# A nanobody against Streptomyces nitrate reductase

An arginine projects from a strand of this Streptomyces nitrate reductase, carrying a positive charge beside a patch of leucines and valines. The sequence shown may be just one domain of the enzyme. All structures and binding outcomes here come from prediction, with nothing measured at the bench.

Target: MPLGSRPGPAGPCPELRELKESVRALLGLDDDTAVLIRQLACTEPGCPPLETVVVVLPMEGAARRWTLHRPADQITGDDLRTTLLAPEQHN

Starting nanobody: QVQLQESGGGLVQPGGSLRLSCAASGSSISDYVVGWYRQDPGKGRELVALIESDGKTNYAGSVKGRFTISRDNAKNTVYLEMSSLKPEDTAVYYCNAFDEENLAKLEGFWGQGTQVTVSS

In silico complex, binder last:
Amino acid sequence: MPLGSRPGPAGPCPELRELKESVRALLGLDDDTAVLIRQLACTEPGCPPLETVVVVLPMEGAARRWTLHRPADQITGDDLRTTLLAPEQHN
Amino acid sequence: QVQLQESGGGLVQPGGSLRLSCAASGSSISDYVVGWYRQDPGKGRELVALIESDGKTNYAGSVKGRFTISRDNAKNTVYLEMSSLKPEDTAVYYCNAFDEENLAKLEGFWGQGTQVTVSS
């Protein structure tokens, strides 16, 4: 039973696997580092657009988290470089 | 609210084996990422093994081939099987779980810890 009867099943779909691979390449991560990606979706009327949350869980050091204010299928390599390589804003 | 309780630690000779358990209560951890960490006095906690909600595992190089993490969602429990133990594996071992379905709020739950001592 197919799901995803939404318009354009071949359109800008989430490409989470490609996005995870791009994150690994950008940050130089090996296969033993977990990369978790989820899109935030709101089912209520009038909700804002989708956002994409990226979490990296290294074996050494703290977990790192980024939020990209775009759907996963609209994230470019420049978006990743700008967001993932930016310094933290906390004191 | 998830609460975690570690067990299975103890004193063992080098080369020995132990099985640690991380039993969860309050809520199911089937959608959680669970990690085993260890800590020497005065140092930060070190991640040694991680298991994702889909069962994918990751290991620190220092324990790869000797430690195995697994989950049993029916028992709401994650295990760490440790073999070929070395004195440098001596530490307090903690489990940590965080909800993979809510990555926007990266909060985890920690257990109380269980001591593992590897000594002649």

Numbering runs sequentially along each chain, without an antibody scheme. That arginine, target Arg38, pairs with the binder's Glu101 in CDR3, the third binding loop. Binder Leu103 covers the greasy patch, while CDR2 and the framework reach toward target Asp32 and Met59. Each round mutates the incumbent, the best binder so far.

## CDR3 and the strand face

Q: What happens with Glu101→Asp + Leu106→Arg, both in CDR3?

A: The pair underperforms badly in silico. Glu101 pairs with target Arg38, and Leu106 rests against target Val55 and Arg65, but the variant has no reliable placement. An arginine beside Arg65 may be repelled.

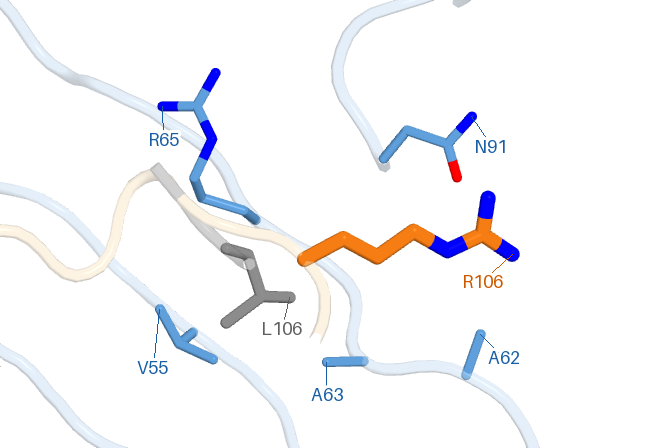
Leu106→Arg near target Val55 and Arg65, with the old side chain gray, the new one orange and target residues blue. Here and below, any dashes link polar atoms that lie close in one sampled model; a bond that most other predictions lack is treated as absent in the text.

Q: How does Asp54→Ser + Leu106→Tyr fare?

A: It is predicted to be neutral, and the incumbent stays. CDR2 position 54 makes no lasting contact either way. Tyr106 trades target Val55 and Arg65 for Leu57 and Ala63, apparently an even exchange.

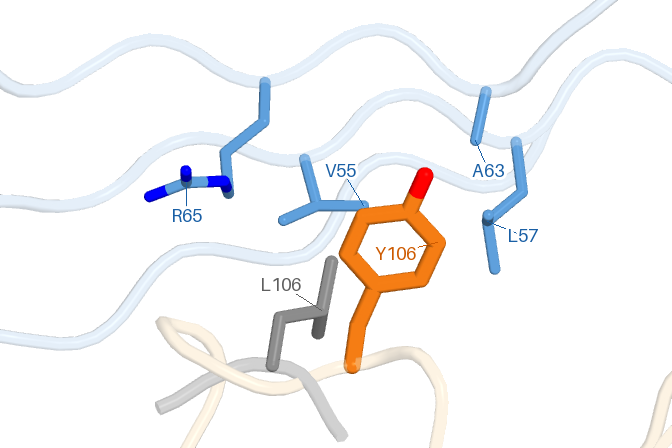
Leu106→Tyr with target Val55, Leu57, Ala63 and Arg65, the old binder superimposed on the new pose.

Q: What about Leu50→Ala in CDR2 + Lys105→Asn in CDR3?

A: This is expected to hurt greatly. Leu50 leans on target Leu57, while Lys105 only grazes target Arg65. No dependable pose remains, perhaps because alanine removes hydrophobic bulk.

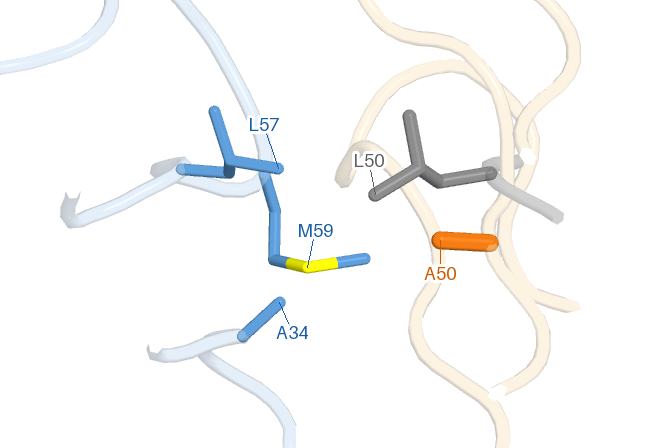
Leu50→Ala near target Ala34, Leu57 and Met59.

Q: And Glu101→Asp + Ala104→Pro?

A: The modelled interaction gets stronger, and this becomes the incumbent. Asp101 keeps the salt bridge to target Arg38. Pro104 retains the backbone hydrogen bond to target Arg65 and adds packing against target Leu40. Binder Lys56 and Tyr59 also gain hydrogen bonds to target Asp31 and Asp32. Credit cannot be divided, but Asp101's acceptance here casts suspicion on Arg106 in the first round.

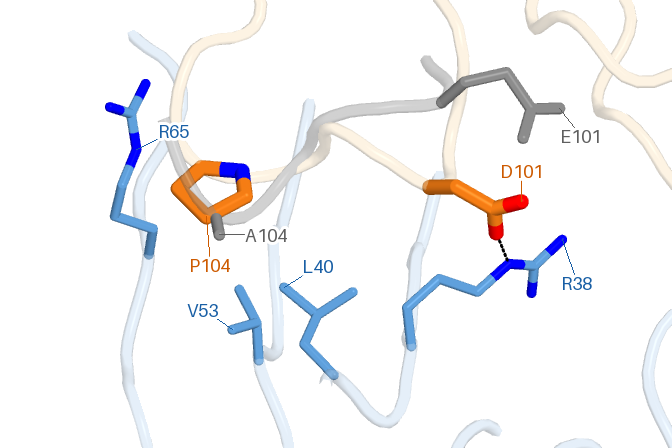
Ala104→Pro + Glu101→Asp with target Arg38, Leu40, Val53 and Arg65.

## Around target Leu36 and Arg38

Q: What does CDR3 make of Phe98→Trp + Glu100→Met?

A: The pair is predicted to be strongly deleterious. In the incumbent, both positions touch target Leu36, and Glu100 also forms a salt bridge with target Arg38. Methionine cannot replace that charge, and tryptophan may crowd its neighbors. The variant finds no convincing pose.

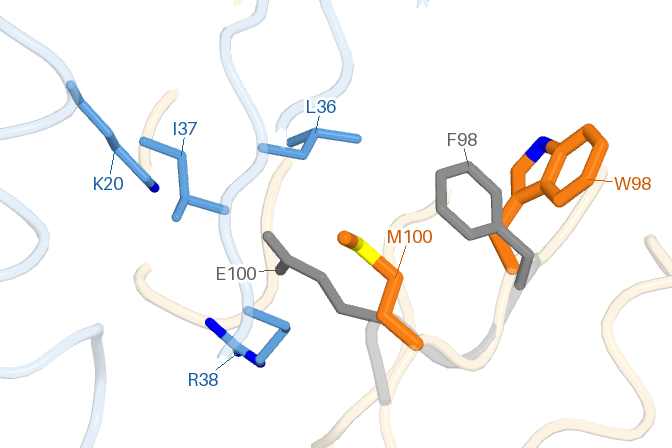
Glu100→Met + Phe98→Trp overlaid on the earlier pose, near target Leu36 and Arg38.

Q: How about Glu52→Asp in CDR2 + Glu100→Ile?

A: The modelled interaction gets much weaker. Glu52 lies against target Ala34 and Leu36, whereas the shorter aspartate only brushes Lys20 and Leu36. Ile100 adds target Val55 to its packing but forfeits the salt bridge. CDR2 also loses its hold on target Asp31 and Asp32.

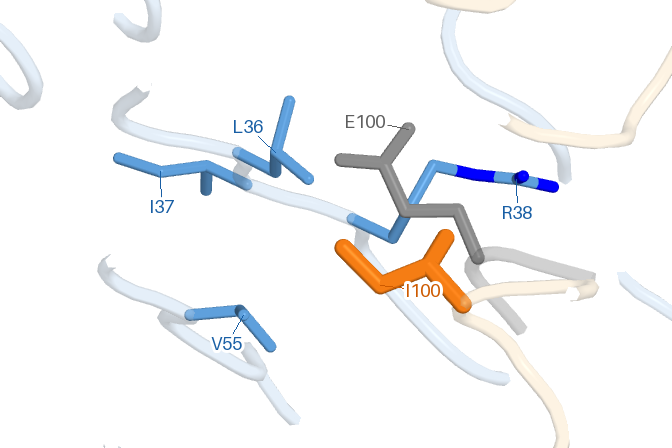
Glu100→Ile with target Leu36, Arg38 and Val55, the old binder superimposed on the new pose.

Q: What follows from Thr57→Tyr in CDR2 + Glu100→Trp?

A: A large loss is predicted, with no trustworthy pose. Thr57 only skims target Asp32, so the stronger suspect is Trp100, which again removes an acid from beside target Arg38.

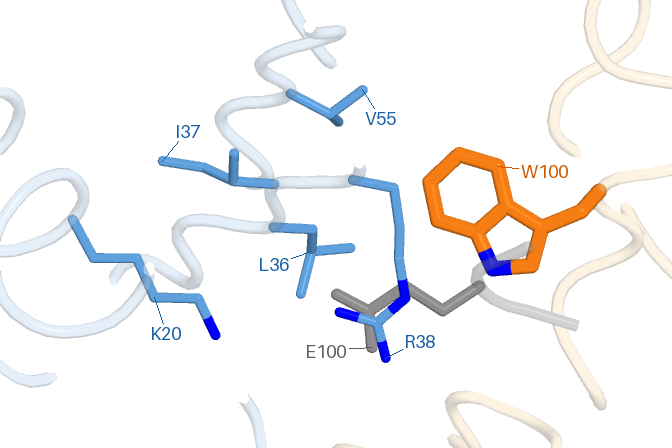
Glu100→Trp overlaid on the earlier pose, near target Leu36, Arg38 and Val55.

Q: Where does Phe98→Tyr + Leu106→Phe lead?

A: It underperforms the incumbent by far in silico. The original residues cover target Leu36 and Val55, respectively, and the variant cannot be placed with confidence. Since 106 tolerated a ring earlier, the new hydroxyl at 98 may be responsible.

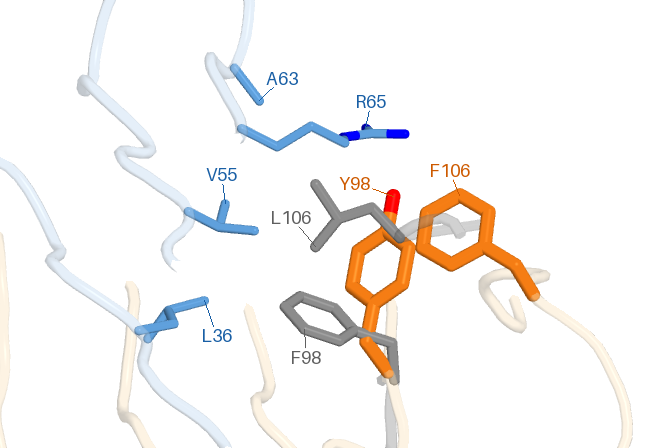
Leu106→Phe + Phe98→Tyr overlaid on the earlier pose, near target Leu36, Val55 and Arg65.

Q: What of Asp31→Asn in CDR1 + Pro104→Ile in CDR3?

A: The pair outperforms the incumbent in silico and replaces it. Binder position 31 goes from no steady contact to a light touch on target Arg38. Ile104 keeps target Leu40 and the backbone bond to Arg65, and also reaches Val53. Its branched chain may fill this hydrophobic corner more fully.

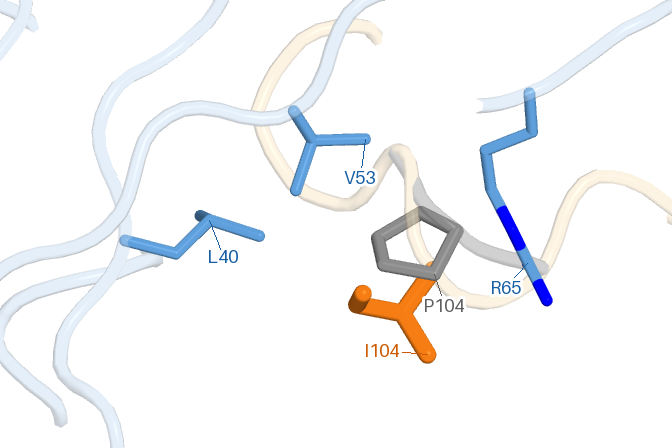
Pro104→Ile with target Leu40, Val53 and Arg65.

Q: How does the binder take Glu52→Gln + Asp101→Ile?

A: Predicted binding falls sharply. Gln52 still touches target Leu36, and binder Asn58 gains a hydrogen bond to target Asp31's backbone. Ile101, however, trades the salt bridge for glancing contact with target Arg38 and Leu40, plausibly the larger cost.

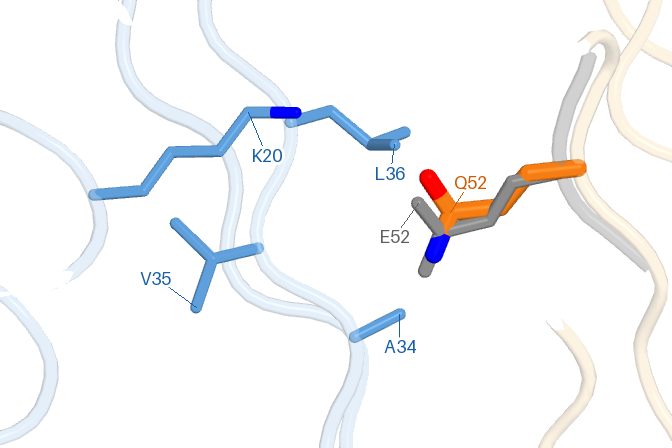
Glu52→Gln with target Lys20, Ala34, Val35 and Leu36.

## CDR2 and the acidic loop

Q: What comes of Ser30→Ile in CDR1 + Thr57→Ala in CDR2?

A: This is predicted to be beneficial, and both mutations carry forward. Position 30 stays clear of the target, and 57 still just grazes target Asp32, so their own contacts explain little. The effect may be indirect, as binder Glu52 now packs against target Ala34 and framework Lys64 against target Asp32.

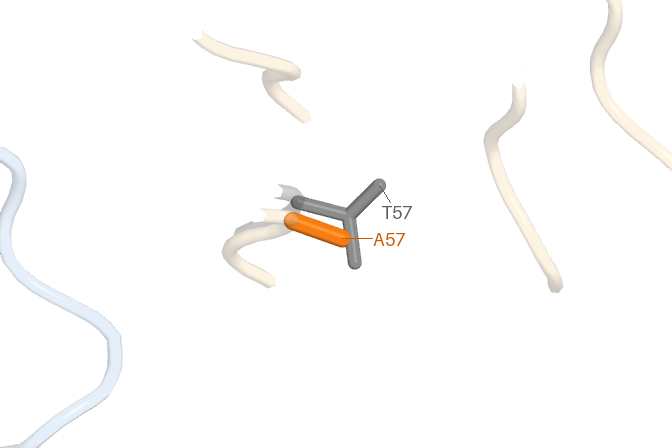
Thr57→Ala, with no target residue close enough to draw.

Q: And Asp54→Ala + Lys56→Ser, both in CDR2?

A: The pair is expected to hurt considerably. Position 54 remains out of contact. Serine removes a positive charge near target Arg24, but also loses Lys56's hydrogen bond to target Asp31's backbone. Neighboring contacts with target Asp32 and Ala34 go too, suggesting that the lysine steadies this edge.

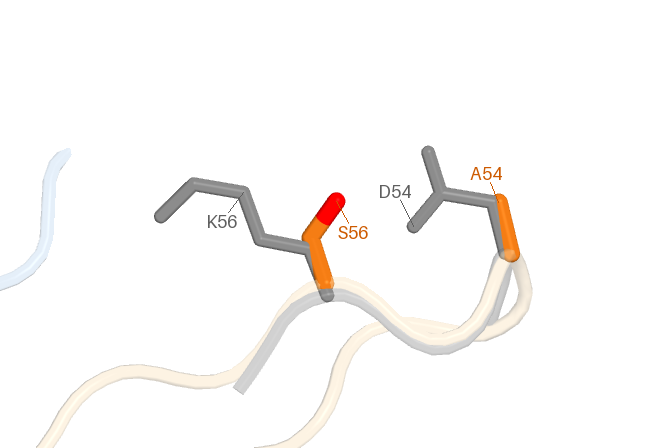
Lys56→Ser + Asp54→Ala, the old binder superimposed on the new pose, with no target residue close enough to draw.

## Across the center and edges

Q: What happens in CDR3 with Glu100→Leu + Leu103→Arg?

A: The modelled interaction weakens drastically, leaving no credible pose. Leu103 nestles among target Leu36, Ile37, Arg38, Val53 and Val55. Arginine would bring charge into that mostly oily site just as Glu100's salt bridge disappears.

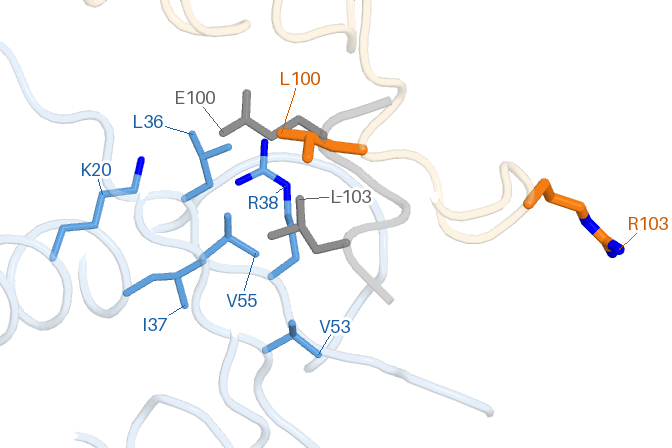
Leu103→Arg + Glu100→Leu overlaid on the earlier pose, near target Leu36, Arg38, Val53 and Val55.

Q: How does CDR2 respond to Glu52→Asn + Asn58→Ile?

A: The variant heavily underperforms in silico, and its placement is uncertain. Glu52 meets target Ala34 and Leu36, and Asn58 meets target Asp32. Shortening one and setting a greasy group beside an acid could both cost.

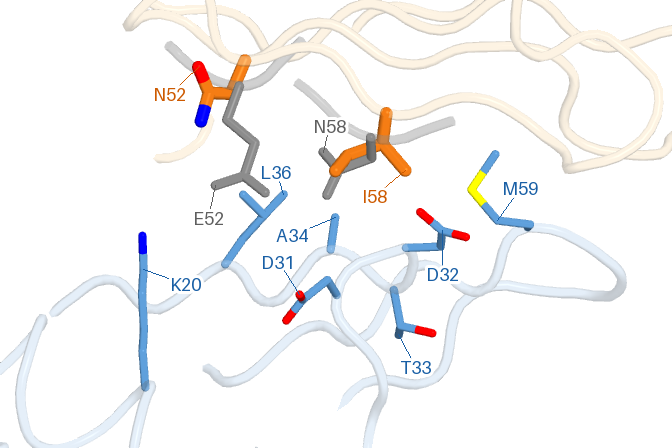
Asn58→Ile + Glu52→Asn near target Asp32, Ala34 and Leu36.

Q: What about Ile104→Gln + Leu106→Asp?

A: These are predicted to be highly deleterious together. Asp106 gains a salt bridge to target Arg65 but leaves Val55. Gln104 keeps target Leu40 but loses the backbone bond to Arg65. The new charge pair apparently cannot repay those losses.

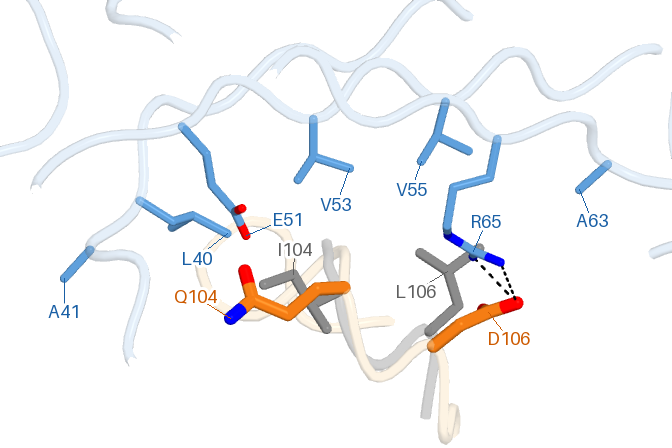
Ile104→Gln + Leu106→Asp with target Leu40, Val53, Val55 and Arg65.

Q: Where does Lys56→Arg + Phe98→Tyr leave the design?

A: It falls far behind in silico. Arg56 reproduces lysine's contacts, but Tyr98 lets go of target Leu36 and Leu57, and binder Leu103 loses target Val53. This reinforces the suspicion that a hydroxyl fits poorly at 98.

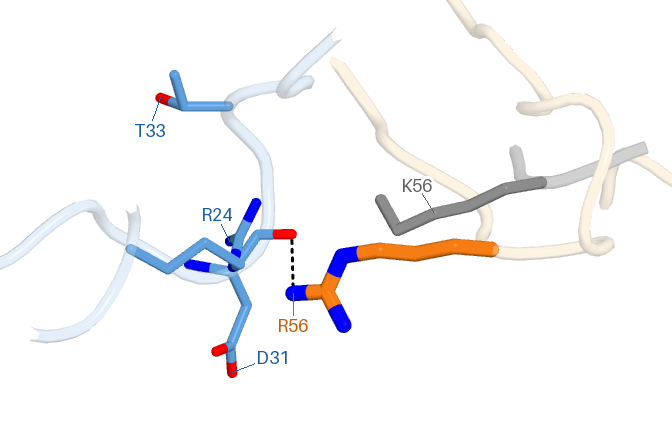
Lys56→Arg with target Arg24, Asp31 and Thr33.

Q: What does Tyr59→Met in CDR2 + Asp101→Asn do?

A: Little change is predicted, so the incumbent stands. Met59 keeps the backbone bond to target Asp32, though binder Lys64 loses its packing there. Asn101 gives up target Pro9 and swaps the Arg38 salt bridge for a hydrogen bond, so a neutral polar partner seems sufficient.

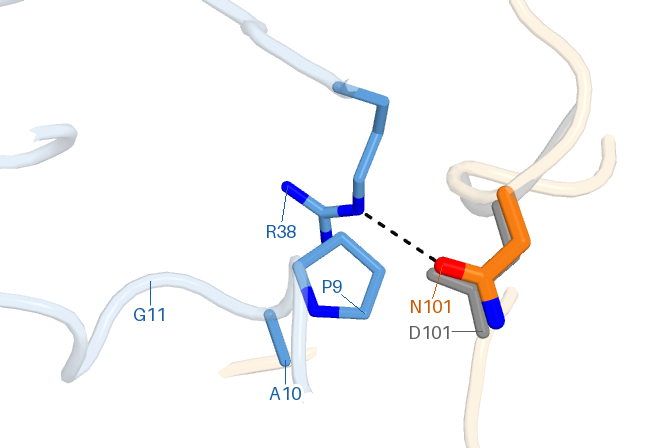
Asp101→Asn with target Pro9, Ala10, Gly11 and Arg38.

Q: And Tyr59→Arg + Leu106→Trp?

A: The modelled interaction is far weaker. Arg59 preserves the backbone bond, and Trp106 spreads from target Val55 onto Leu57 and Ala63. Yet binder Glu52 and Lys64 lose their packing on target Ala34 and Asp32. Either mutation might have shifted the binder.

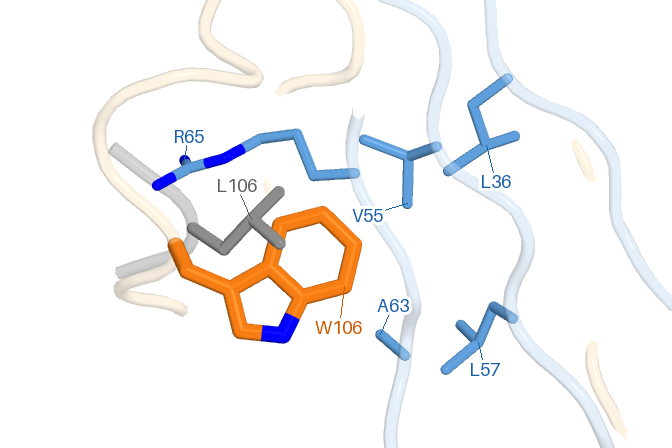
Leu106→Trp with target Val55, Leu57, Ala63 and Arg65.

Q: How does Glu52→Thr + Leu103→Tyr fare?

A: It is expected to hurt severely. Thr52 keeps target Leu36 but loses Ala34, and Tyr103 loses target Ile37 and Val53. Binder Glu100 parts from target Arg38, and Ile104 from target Leu40, as though the larger ring displaces CDR3.

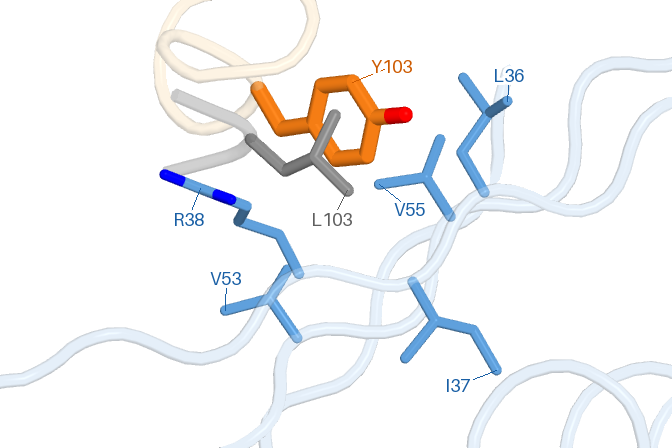
Leu103→Tyr with target Leu36, Ile37, Arg38, Val53 and Val55.

## The whole interface

The best design carries Ser30→Ile + Asp31→Asn + Thr57→Ala + Glu101→Asp + Ala104→Ile. It far outperforms the starting nanobody in silico, with a confidently predicted interface.

Final nanobody: QVQLQESGGGLVQPGGSLRLSCAASGSSIINYVVGWYRQDPGKGRELVALIESDGKANYAGSVKGRFTISRDNAKNTVYLEMSSLKPEDTAVYYCNAFDEDNLIKLEGFWGQGTQVTVSS

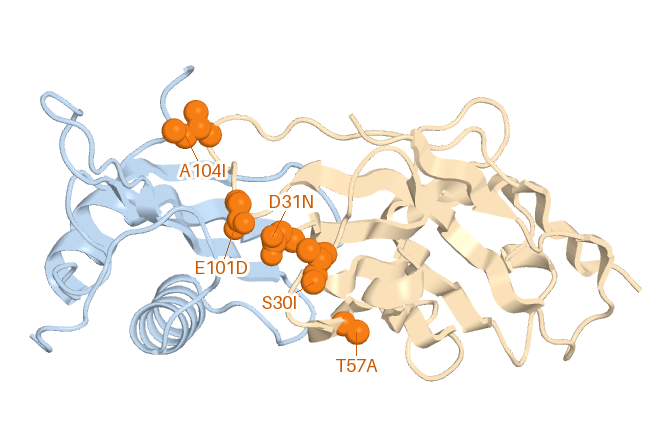
The final complex, target pale blue and binder pale orange, with side chains that differ from the start as orange spheres.

What does this target want? Every round changes a pair of residues, so individual preferences remain inferences.

On the strand face, the predictions favor a hydrophobic set of binder residues: Phe98 over target Leu36 and Leu57, Leu103 in the central patch, and Ile104 against target Leu40 with its backbone bonded to Arg65. Position 106 suits leucine and tolerates tyrosine. Target Arg38 is best met by Glu100, together with an acid or small amide at 101. At the edge, the predictions favor keeping Glu52's reach, Lys56's hydrogen bond and the contacts of Asn58, Tyr59 and Lys64 with target Asp32.

They disfavor hydrophobic replacements at 100 or 101, enlarging 98 or 103, introducing charge at 103 or 106, and trimming 50, 52 or 56.